Engineer: The target is eukaryotic translation initiation factor 5A from Branchiostoma floridae, and the binder is a nanobody.
Target sequence: MADALYLILTLTLLRSTYGEFESTNEAGAKCTYPMQASRLRQNDHVMLKGRPCKIVEIGSVAEEKHGHSKVTIVGVDIFTGQKYEEVVPSTHICDAPHVSRKVYPVMGVSDGVLETMDDEGRLRRDWKLPEGDLGKEIQTRVDRGDVNFLVTALSACGEEKVVGTKEYNYY
Starting nanobody: QVQLQESGGGLVQPGGSLRLSCAASGSVSGILNQGWYRQPPGKQREWVATITRNGRAYYADSVKGRFAISRDNAKNTVYLQMNDLKPEDTAVYYCNALMVGASSWGQGTQVTVSS

Structure prediction before any mutation:
């Protein structure tokens, strides 16, 4: 009983320690929150064309025909890598997605399915290996017995994807 | 916080067998993966085998088909069954336990394969 609680607590700490941009906002509302365009900065997240994007370029157009200032936003879809661009008034209320990054210990790969352990100590089999070089790297590591590593999963607006690996810090 | 004790090493002739044991004590519920490494004379430590918390076993190419890793959860003990031993298997064998943010090592047990 106490041993199982210890594992759950240590896995929770792992996600706090090795996770990036830990998010706890799972309210019953929408997957986004309002954000005025003028408050956005590079590396923030914003919905562009209905997609959760990371802002890679943002700028103002100060005197467009003596009207209101505009904000040019260039973002990259955090799941697909597709680039999107929008120009909006600086006072426009954009939707900003809640983005979550969590880490999971690897338990193996079986039939192209990544096996991990969640913070309740349960085996997860919900993800196929990522496509491309990341998936090949993970498969190669597991095939040679190097299973002592973490994966990073990115979540936003109902989508979830393994986006990287992390190493345990021991030494 | 986790202590590991190896046993079962010794001198054996080529083609022989040994079974190594690694008893774990302390905060054992936090162990994710356990494994065996070895250090041949004059060489760096090398990985041998791993058993994950969910029971999957992985092996270095040099030992596949000859070695088998297993775990007895009731005894908190991991075993390495070594069959068809060869002189190149001569090494100090170490067990390892991976925990969140840490790993523990045993002190090692000598295996010598010699005529």
């Amino acid at each position: 009983m106490a041993d199982a609680l210890y594992l759950i607590l240590t896995l929770t700490l792992l996600r706090s320690t090795y996770g990036e941009f830990e998010s706890t906002n799972e309210a019953g509302a929408k997957c986004t929150y309002p954000m005025q365009a003028s408050r956005l900065r590079q590396n923030d997240h914003v919905m562009l064309k209905g997609r959760p994007c990371k802002i890679v370029e943002i700028g103002s157009v100060a005197e467009e025909k003596h009207g209101h200032s505009k904000v040019t936003i260039v973002g990259v879809d955090i799941f697909t890598g597709q680039k999107y661009e929008e120009v909006v008034p600086s006072t426009h209320i954009c939707d900003a997605p809640h983005v979550s990054r969590k880490v999971y210990p690897v338990m193996g790969v079986s039939d192209g399915v990544l096996e991990t352990m969640d913070d309740e100590g349960r085996l997860r089999r919900d993800w196929k290996l990522p496509e491309g070089d990341l998936g090949k790297e993970i498969q190669t590591r597991v095939d040679r017995g190097d299973v002592n590593f973490l994966v990073t999963a990115l979540s936003a607006c109902g989508e979830e994807k393994v986006v990287g690996t992390k190493e345990y810090n021991y030494y | 916080q986790v202590q590991l004790q190896e046993s079962g090493g010794g001198l054996v002739q080529p083609g022989g067998s040994l079974r190594l044991s690694c008893a774990a004590s302390g905060s054992v519920s936090g162990i994710l993966n356990q494994g065996w490494y070895r250090q041949p004379p004059g060489k760096q430590r090398e990985w041998v085998a791993t058993i994950t918390r969910n029971g999957r076993a992985y092996y270095a190419d040099s030992v596949k088909g000859r070695f088998a890793i297993s775990r007895d959860n009731a005894k908190n003990t991991v075993y390495l069954q070594m069959n068809d031993l060869k002189p190149e298997d001569t090494a100090v064998y170490y067990c390892n336990a991976l925990m969140v943010g840490a790993s523990s090592w045993g002190q090692g047990t000598q295996v010598t394969v010699s005529s």

Analyst: Every structure and every binding result discussed here comes out of a computer model; none has been measured.

Engineer: Counting residues sequentially along each chain, the first variant is R53K + N54I + R56K, all in CDR2. What do the old residues touch?

Analyst: Binder Arg53 packs against target Leu7 and Met117, Asn54 against Met107 and Leu123, and Arg56 forms a salt bridge with Glu115. The variant shows a predicted gain, so all three mutations are carried forward. Lys53 keeps only Met117, Ile54 keeps both its partners, and Lys56 keeps the salt bridge while adding a hydrogen bond to Ser110. A likely reason is that greasy isoleucine suits Met107 and Leu123 better than polar asparagine, though the three changes are not separated.

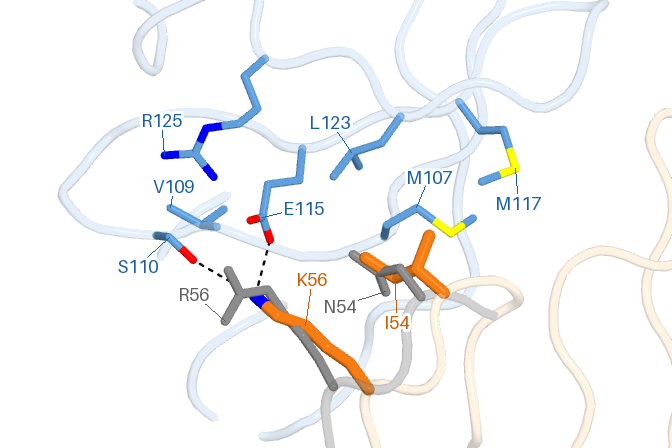
Close-up of R56K and N54I, with the old side chains gray, the new ones orange and target residues including Met107, Ser110, Glu115 and Leu123 blue. These views use one predicted model apiece and draw its polar contacts as dashes; a bond that most other predictions lack is treated as absent in the text.

Engineer: Next, G30S in CDR1 with A102S + S103Q in CDR3.

Analyst: Gly30 has no steady contact, and Ala102 only comes near target Asn169. Ser103 does more: its side chain hydrogen-bonds to the backbone of Asn169 and Tyr170, and it packs on Tyr170. This variant ranks lower in the predictions, and the best design so far stays in place. Gln103 still packs on Tyr170 but loses the hydrogen bonds, and binder Thr50 loses one to Asn148. Those lost polar contacts may explain the drop, without showing which mutation is responsible.

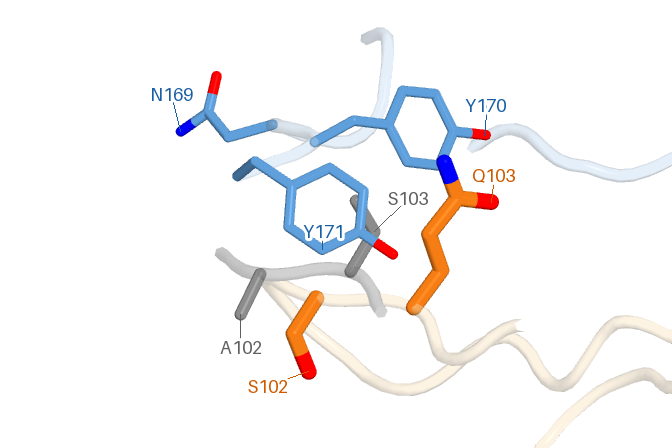
Close-up of S103Q and A102S, with target residues Asn169, Tyr170 and Tyr171.

Engineer: What about a single mutation, Q34I, at the end of CDR1?

Analyst: Gln34 has no steady contact with the target. Even so, predicted binding is reduced, and the mutation is dropped. Ile34 makes no contact either, but the surroundings shift: Leu32 loses Tyr168, and Thr50 and Ser103 lose hydrogen bonds to Asn148 and the Asn169 backbone. The effect is probably indirect, with a greasy side chain replacing a polar one beside residues that do touch the target.

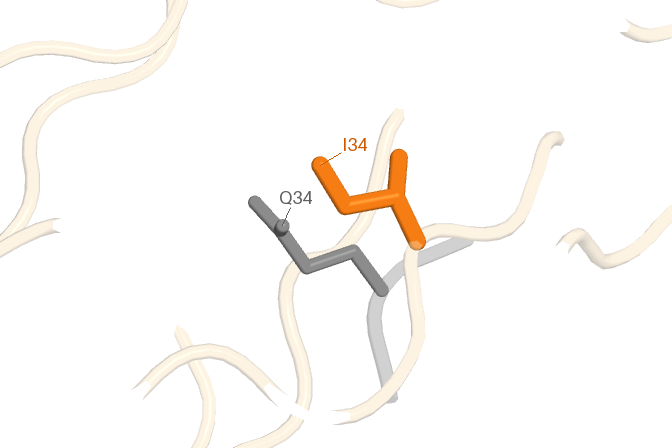
Close-up of Q34I, where no target residue is close enough to be drawn.

Engineer: Then T50N in CDR2, with M99Y + A102Q in CDR3.

Analyst: Thr50 hydrogen-bonds to target Asn148. Met99 and Ala102 sit near Tyr168 and Asn169 without gripping them. Computed binding goes down by a large margin, so the best design so far is unchanged. Asn50 merely grazes Gly145 and Val147, and the bond to Asn148 is gone. Tyr99 and Gln102 add nothing firm. The larger asparagine may not fit where threonine does, but the other two mutations could share the blame.

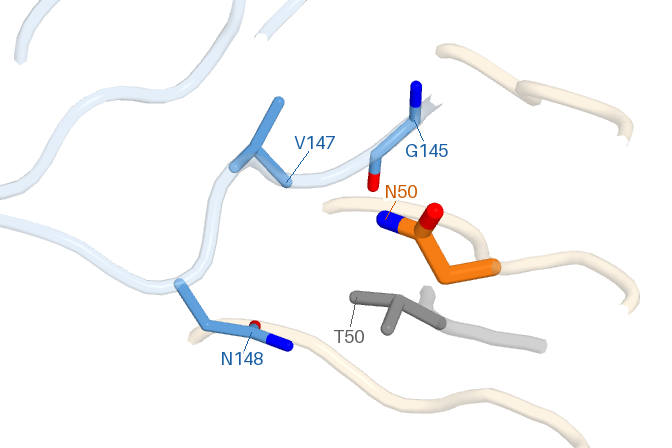
Close-up of T50N, with target residues Gly145, Val147 and Asn148.

Engineer: L32V alone, in CDR1?

Analyst: Leu32 packs on target Pro105 and Tyr168. The swap is predicted to strengthen binding, and Val32 is carried forward. It is also a puzzle, because Val32 keeps Pro105 but gives up Tyr168. The listed contacts don't account for the gain; a smaller side chain may simply sit more comfortably here.

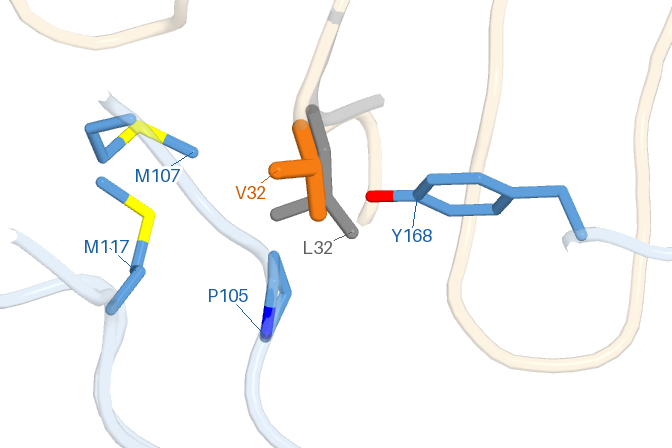
Close-up of L32V, with target residues Pro105, Met107, Met117 and Tyr168.

Engineer: Now N33G in CDR1, Y59H in CDR2 and S103E in CDR3: N33G + Y59H + S103E.

Analyst: Asn33 hydrogen-bonds to target Asn148, Tyr59 lies close to Arg144, and Ser103 holds the backbone of Asn169 and Tyr170. The result is a large predicted loss, and none of the three is kept. The model can't place this variant reliably, so there are no new contacts to read. One plausible factor is that glycine has no side chain with which to replace asparagine's hydrogen bond.

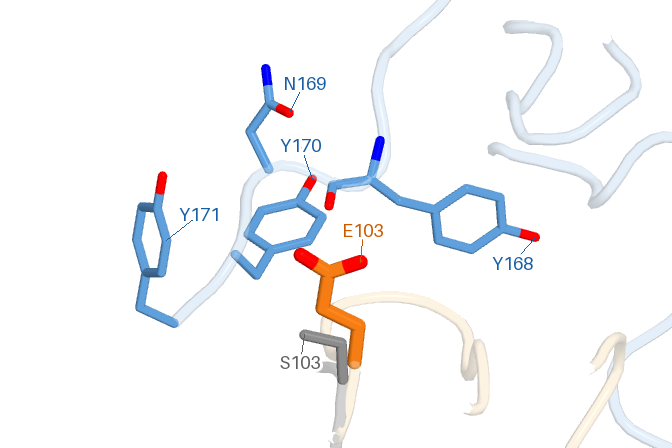
Close-up of S103E, with target residues Tyr168, Asn169, Tyr170 and Tyr171.

Engineer: The next variant is T52M + M99K + G101R + S103P, one mutation in CDR2 and three in CDR3.

Analyst: Thr52 packs on target Met107, Met99 is near Tyr168, Gly101 is near Asn169, and Ser103 makes its hydrogen bonds and packs on Tyr170. Predicted binding is sharply reduced, so the best design so far stands. Again the model offers no dependable pose. Proline's side chain can't form the hydrogen bonds serine made, which may contribute, but four simultaneous changes hide the main cause.

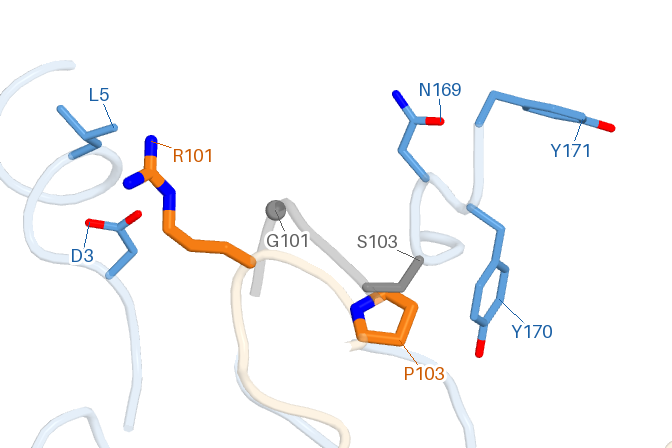
Close-up of S103P and G101R, with target residues Asp3, Leu5, Asn169, Tyr170 and Tyr171.

Engineer: How about K56D in CDR2, plus V100R + G101V + S103V in CDR3?

Analyst: Lys56 pairs with target Glu115 and hydrogen-bonds to Ser110. Val100 packs on Pro105, Gly101 is near Asn169, and Ser103 has its usual bonds to the Asn169 and Tyr170 backbone. The variant ranks far lower in the predictions and is set aside. Arg100 does gain a salt bridge with Asp119, and Val103 packs on Tyr168 and Tyr170. But Asp56 now puts a negative charge near negative Glu115, and that repulsion may outweigh the gains.

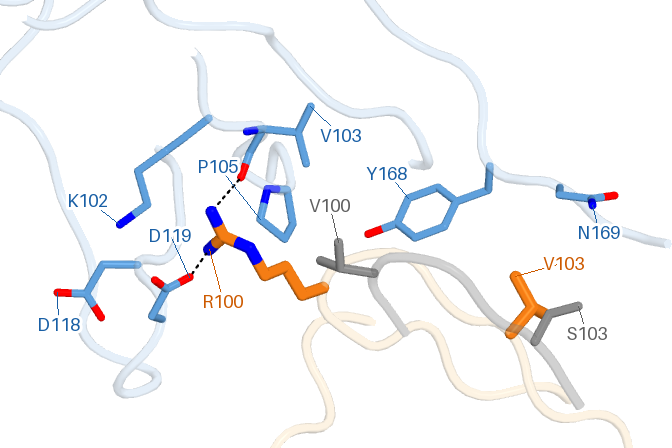
Close-up of V100R and S103V, with target residues including Val103, Pro105, Asp119 and Tyr168.

Engineer: L98W + A102Q + S103Y, all in CDR3?

Analyst: Leu98 packs on target Asn148, Tyr168 and Tyr170. Ala102 is near Asn169, and Ser103 bonds to the backbone of Asn169 and Tyr170. This variant is predicted to weaken binding greatly, and nothing is carried forward. Trp98 packs on Pro105, Asn148 and Phe149 instead, and Tyr103 moves to Asn148. Thr50 and Tyr58 each lose a hydrogen bond. Two bulky aromatics may push the loop out of its earlier arrangement, so new contacts don't make up for old ones.

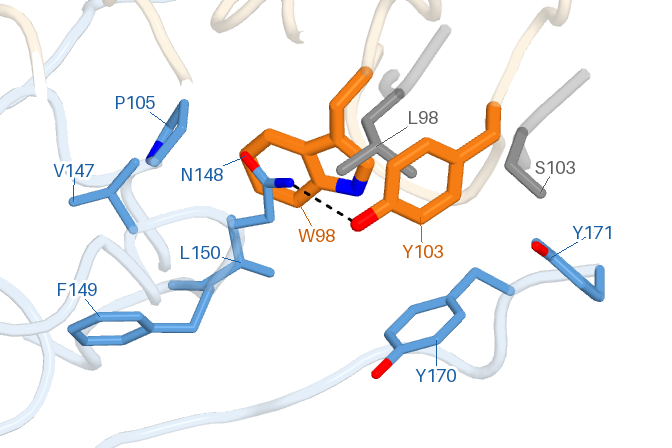
Close-up of L98W and S103Y, with target residues including Pro105, Asn148, Phe149 and Tyr170.

Engineer: Next is V32A + A57I + G101S + S103Q, spread over all three CDRs.

Analyst: Val32 packs on target Pro105, Ala57 has no steady contact, Gly101 is near Asn169, and Ser103 bonds to the backbone of Asn169 and Tyr170. Computed binding goes up, and all four mutations join the best design so far. Ala32 touches Pro105 and Met117, while Gln103 packs on Tyr168 and bonds to the Asn169 backbone. Ile57 and Ser101 gain no steady contact. Elsewhere, Asn33 and Lys53 add hydrogen bonds to the backbone of Val106 and Gly121. Those extra polar contacts may help, but the credit can't be divided.

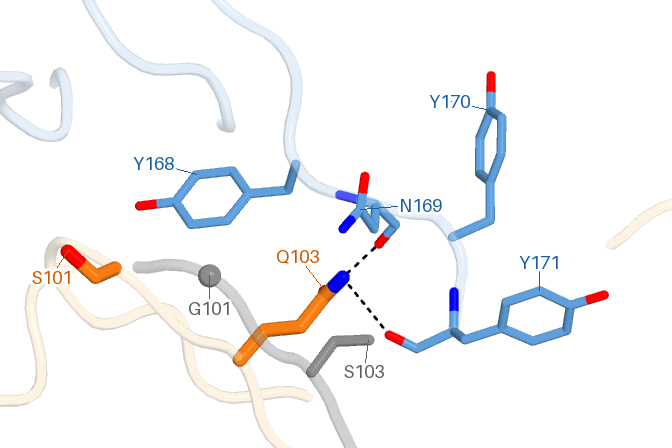
Close-up of S103Q and G101S, with target residues Tyr168, Asn169, Tyr170 and Tyr171.

Engineer: A32M in CDR1, with L98T + M99W + V100F in CDR3?

Analyst: Ala32 packs on target Pro105 and Met117, and Leu98 on Asn148 and Tyr168. Met99 hydrogen-bonds to Tyr168 through its own backbone, and Val100 packs on Val103, Pro105 and Asp119. A large predicted loss follows, and the variant is discarded. Met32 loses Pro105, Thr98 loses Asn148, and Trp99 loses its hydrogen bond. Phe100 keeps its partners and adds Asp118. Smaller, more polar threonine may pack less well than leucine, though it is only one of four changes.

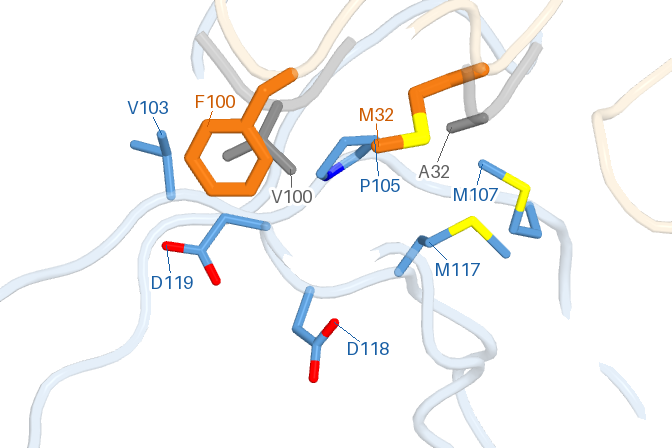
Close-up of V100F and A32M, with target residues including Val103, Pro105, Met117 and Asp119.

Engineer: And A102V by itself, in CDR3?

Analyst: Ala102 only comes near target Tyr168. Predicted binding is essentially unchanged, so the mutation isn't adopted. Val102 is just as loosely placed by Tyr168. With so little contact before or after, a slightly larger greasy side chain probably has little to gain or lose.

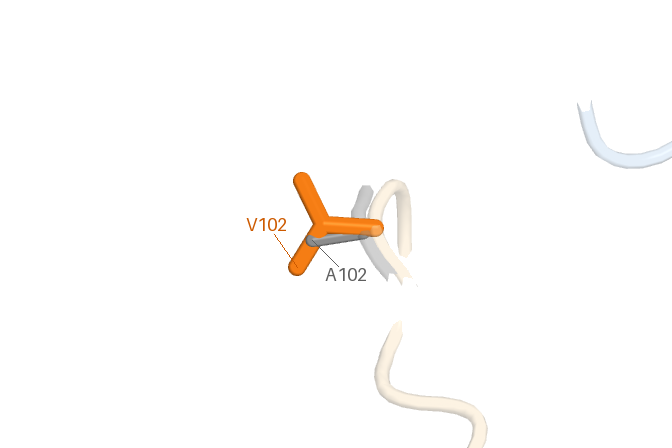
Close-up of A102V, where no target residue is close enough to be drawn.

Engineer: Now a CDR1 set: S29G + G30D + A32W + N33A.

Analyst: Ser29 and Gly30 sit near target Gly121 and Met117. Ala32 packs on Pro105 and Met117, and Asn33 hydrogen-bonds to Asn148 and the Val106 backbone. The predicted loss is large, and the best design so far holds. Trp32 actually touches more of the target, adding Asp118, Asp119 and Gly121. Ala33, however, has no polar side-chain group to replace asparagine's bonds, a likely part of the problem.

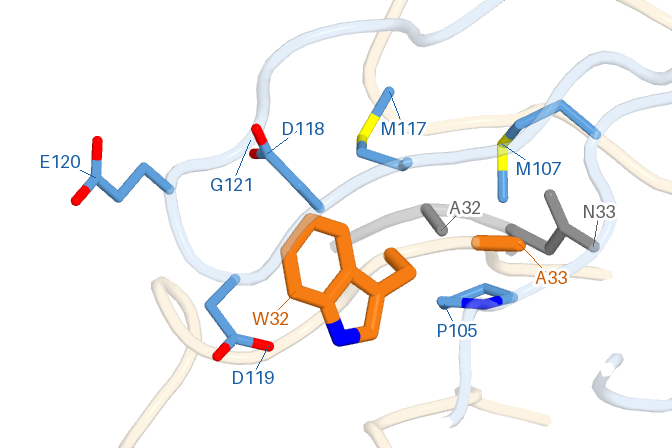
Close-up of A32W and N33A, with target residues including Pro105, Met117, Asp119 and Gly121.

Engineer: A32Y + K53Y + Y58L + M99A, again across all three CDRs?

Analyst: Ala32 packs on target Pro105 and Met117, and Lys53 hydrogen-bonds to the Gly121 backbone. Tyr58 packs on Gly145 and Val147 and bonds to the Met107 backbone, while Met99 uses its own backbone to bond with Tyr168. This variant ranks far lower in the predictions, so it goes no further. No trustworthy pose comes back. Leucine can't make the hydrogen bond that tyrosine's side chain made, which may be one cause among several.

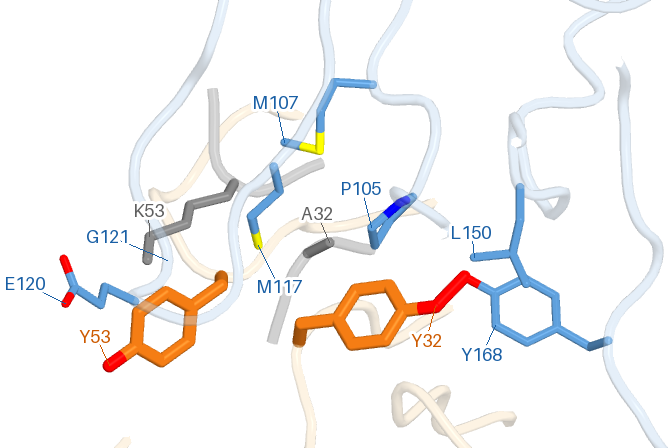
Close-up of A32Y and K53Y, with target residues including Pro105, Met107, Met117 and Gly121.

Engineer: K53F alone, in CDR2?

Analyst: Lys53 hydrogen-bonds to the backbone of target Gly121. Swapping it leaves computed binding about level, and lysine stays. Phe53 gives up that bond and packs on Met117 instead. A polar contact exchanged for a greasy one may roughly balance out.

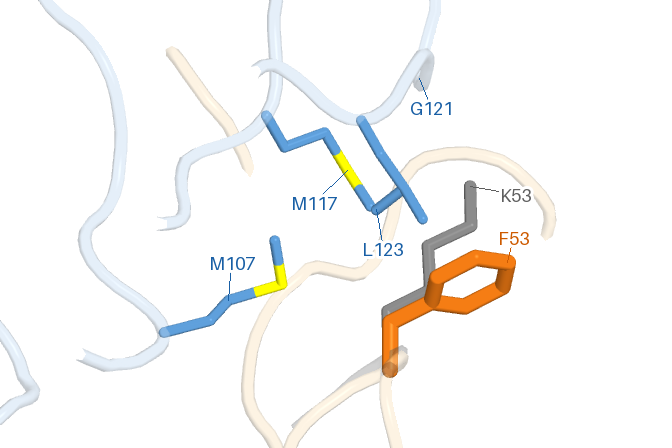
Close-up of K53F, with target residues Met107, Met117, Gly121 and Leu123.

Engineer: Next, A32L + K56R + Y58F + L98G.

Analyst: Ala32 packs on target Pro105 and Met117. Lys56 pairs with Glu115 and bonds to Ser110 and the Val109 backbone. Tyr58 packs on Gly145 and Val147 and bonds to the Met107 backbone, and Leu98 packs on Asn148 and Tyr168. The variant is predicted to weaken binding severely, and it is rejected. The model gives no reliable placement. Arg56 keeps the positive charge, but Gly98 has no side chain to pack with, a plausible contributor.

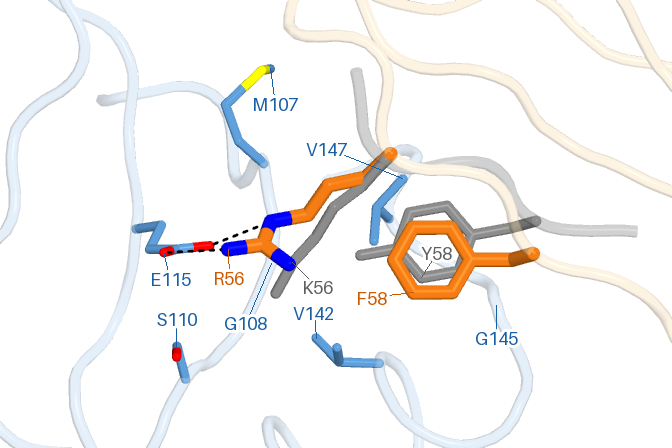
Close-up of K56R and Y58F, with target residues including Met107, Ser110, Glu115 and Val147.

Engineer: Which design comes out on top?

Analyst: The one set by V32A + A57I + G101S + S103Q, built on the earlier gains. Its predicted improvement over the start is large, and its modelled interface is confident.
Final nanobody: QVQLQESGGGLVQPGGSLRLSCAASGSVSGIANQGWYRQPPGKQREWVATITKIGKIYYADSVKGRFAISRDNAKNTVYLQMNDLKPEDTAVYYCNALMVSAQSWGQGTQVTVSS

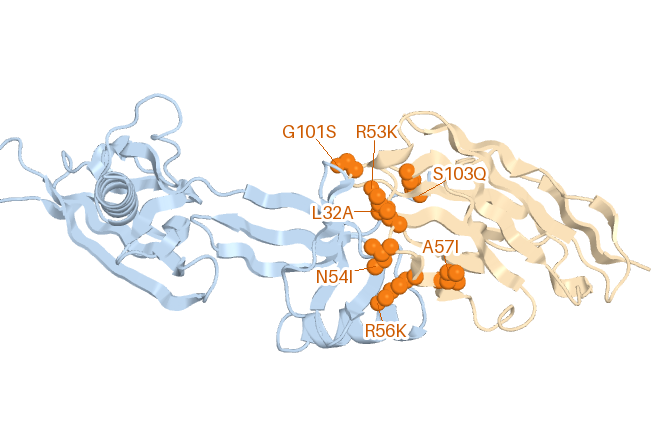
The whole final complex, with the target pale blue, the binder pale orange and the side chains that differ from the start shown as orange spheres.

Engineer: So what does this target want from a binder?

Analyst: The predictions favor these choices.

In CDR1, keep position 32 small. Valine beats leucine on its own, and alanine arrives in a winning set; leucine, methionine, tryptophan and tyrosine later appear only in losing sets. Keep Asn33 for its hydrogen bonds, since glycine and alanine both fall in losing sets. Keep Gln34, because isoleucine alone costs binding.

In CDR2, place a greasy residue at 54, against Met107, Glu115 and Leu123, and a positive one at 56, facing Glu115. Avoid a negative charge there. Lysine is the safer choice at 56, though arginine was never compared alone. Thr50, Thr52 and Tyr58 are best left as they are, although their replacements were tried only in groups. Position 53 accepts lysine or phenylalanine.

In CDR3, keep Leu98, Met99 and Val100, which line up against Asn148, Tyr168 and the Val103, Pro105 and Asp119 patch. All their replacements sit in losing sets. Position 102 tolerates alanine or valine. Position 103 wants a polar side chain that reaches the Asn169 backbone, yet glutamine appears in both a losing and a winning set, so its value depends on its surroundings.

More contact is not automatically better: the tryptophan at 32 and the arginine at 100 both add contacts within variants predicted to bind far less well.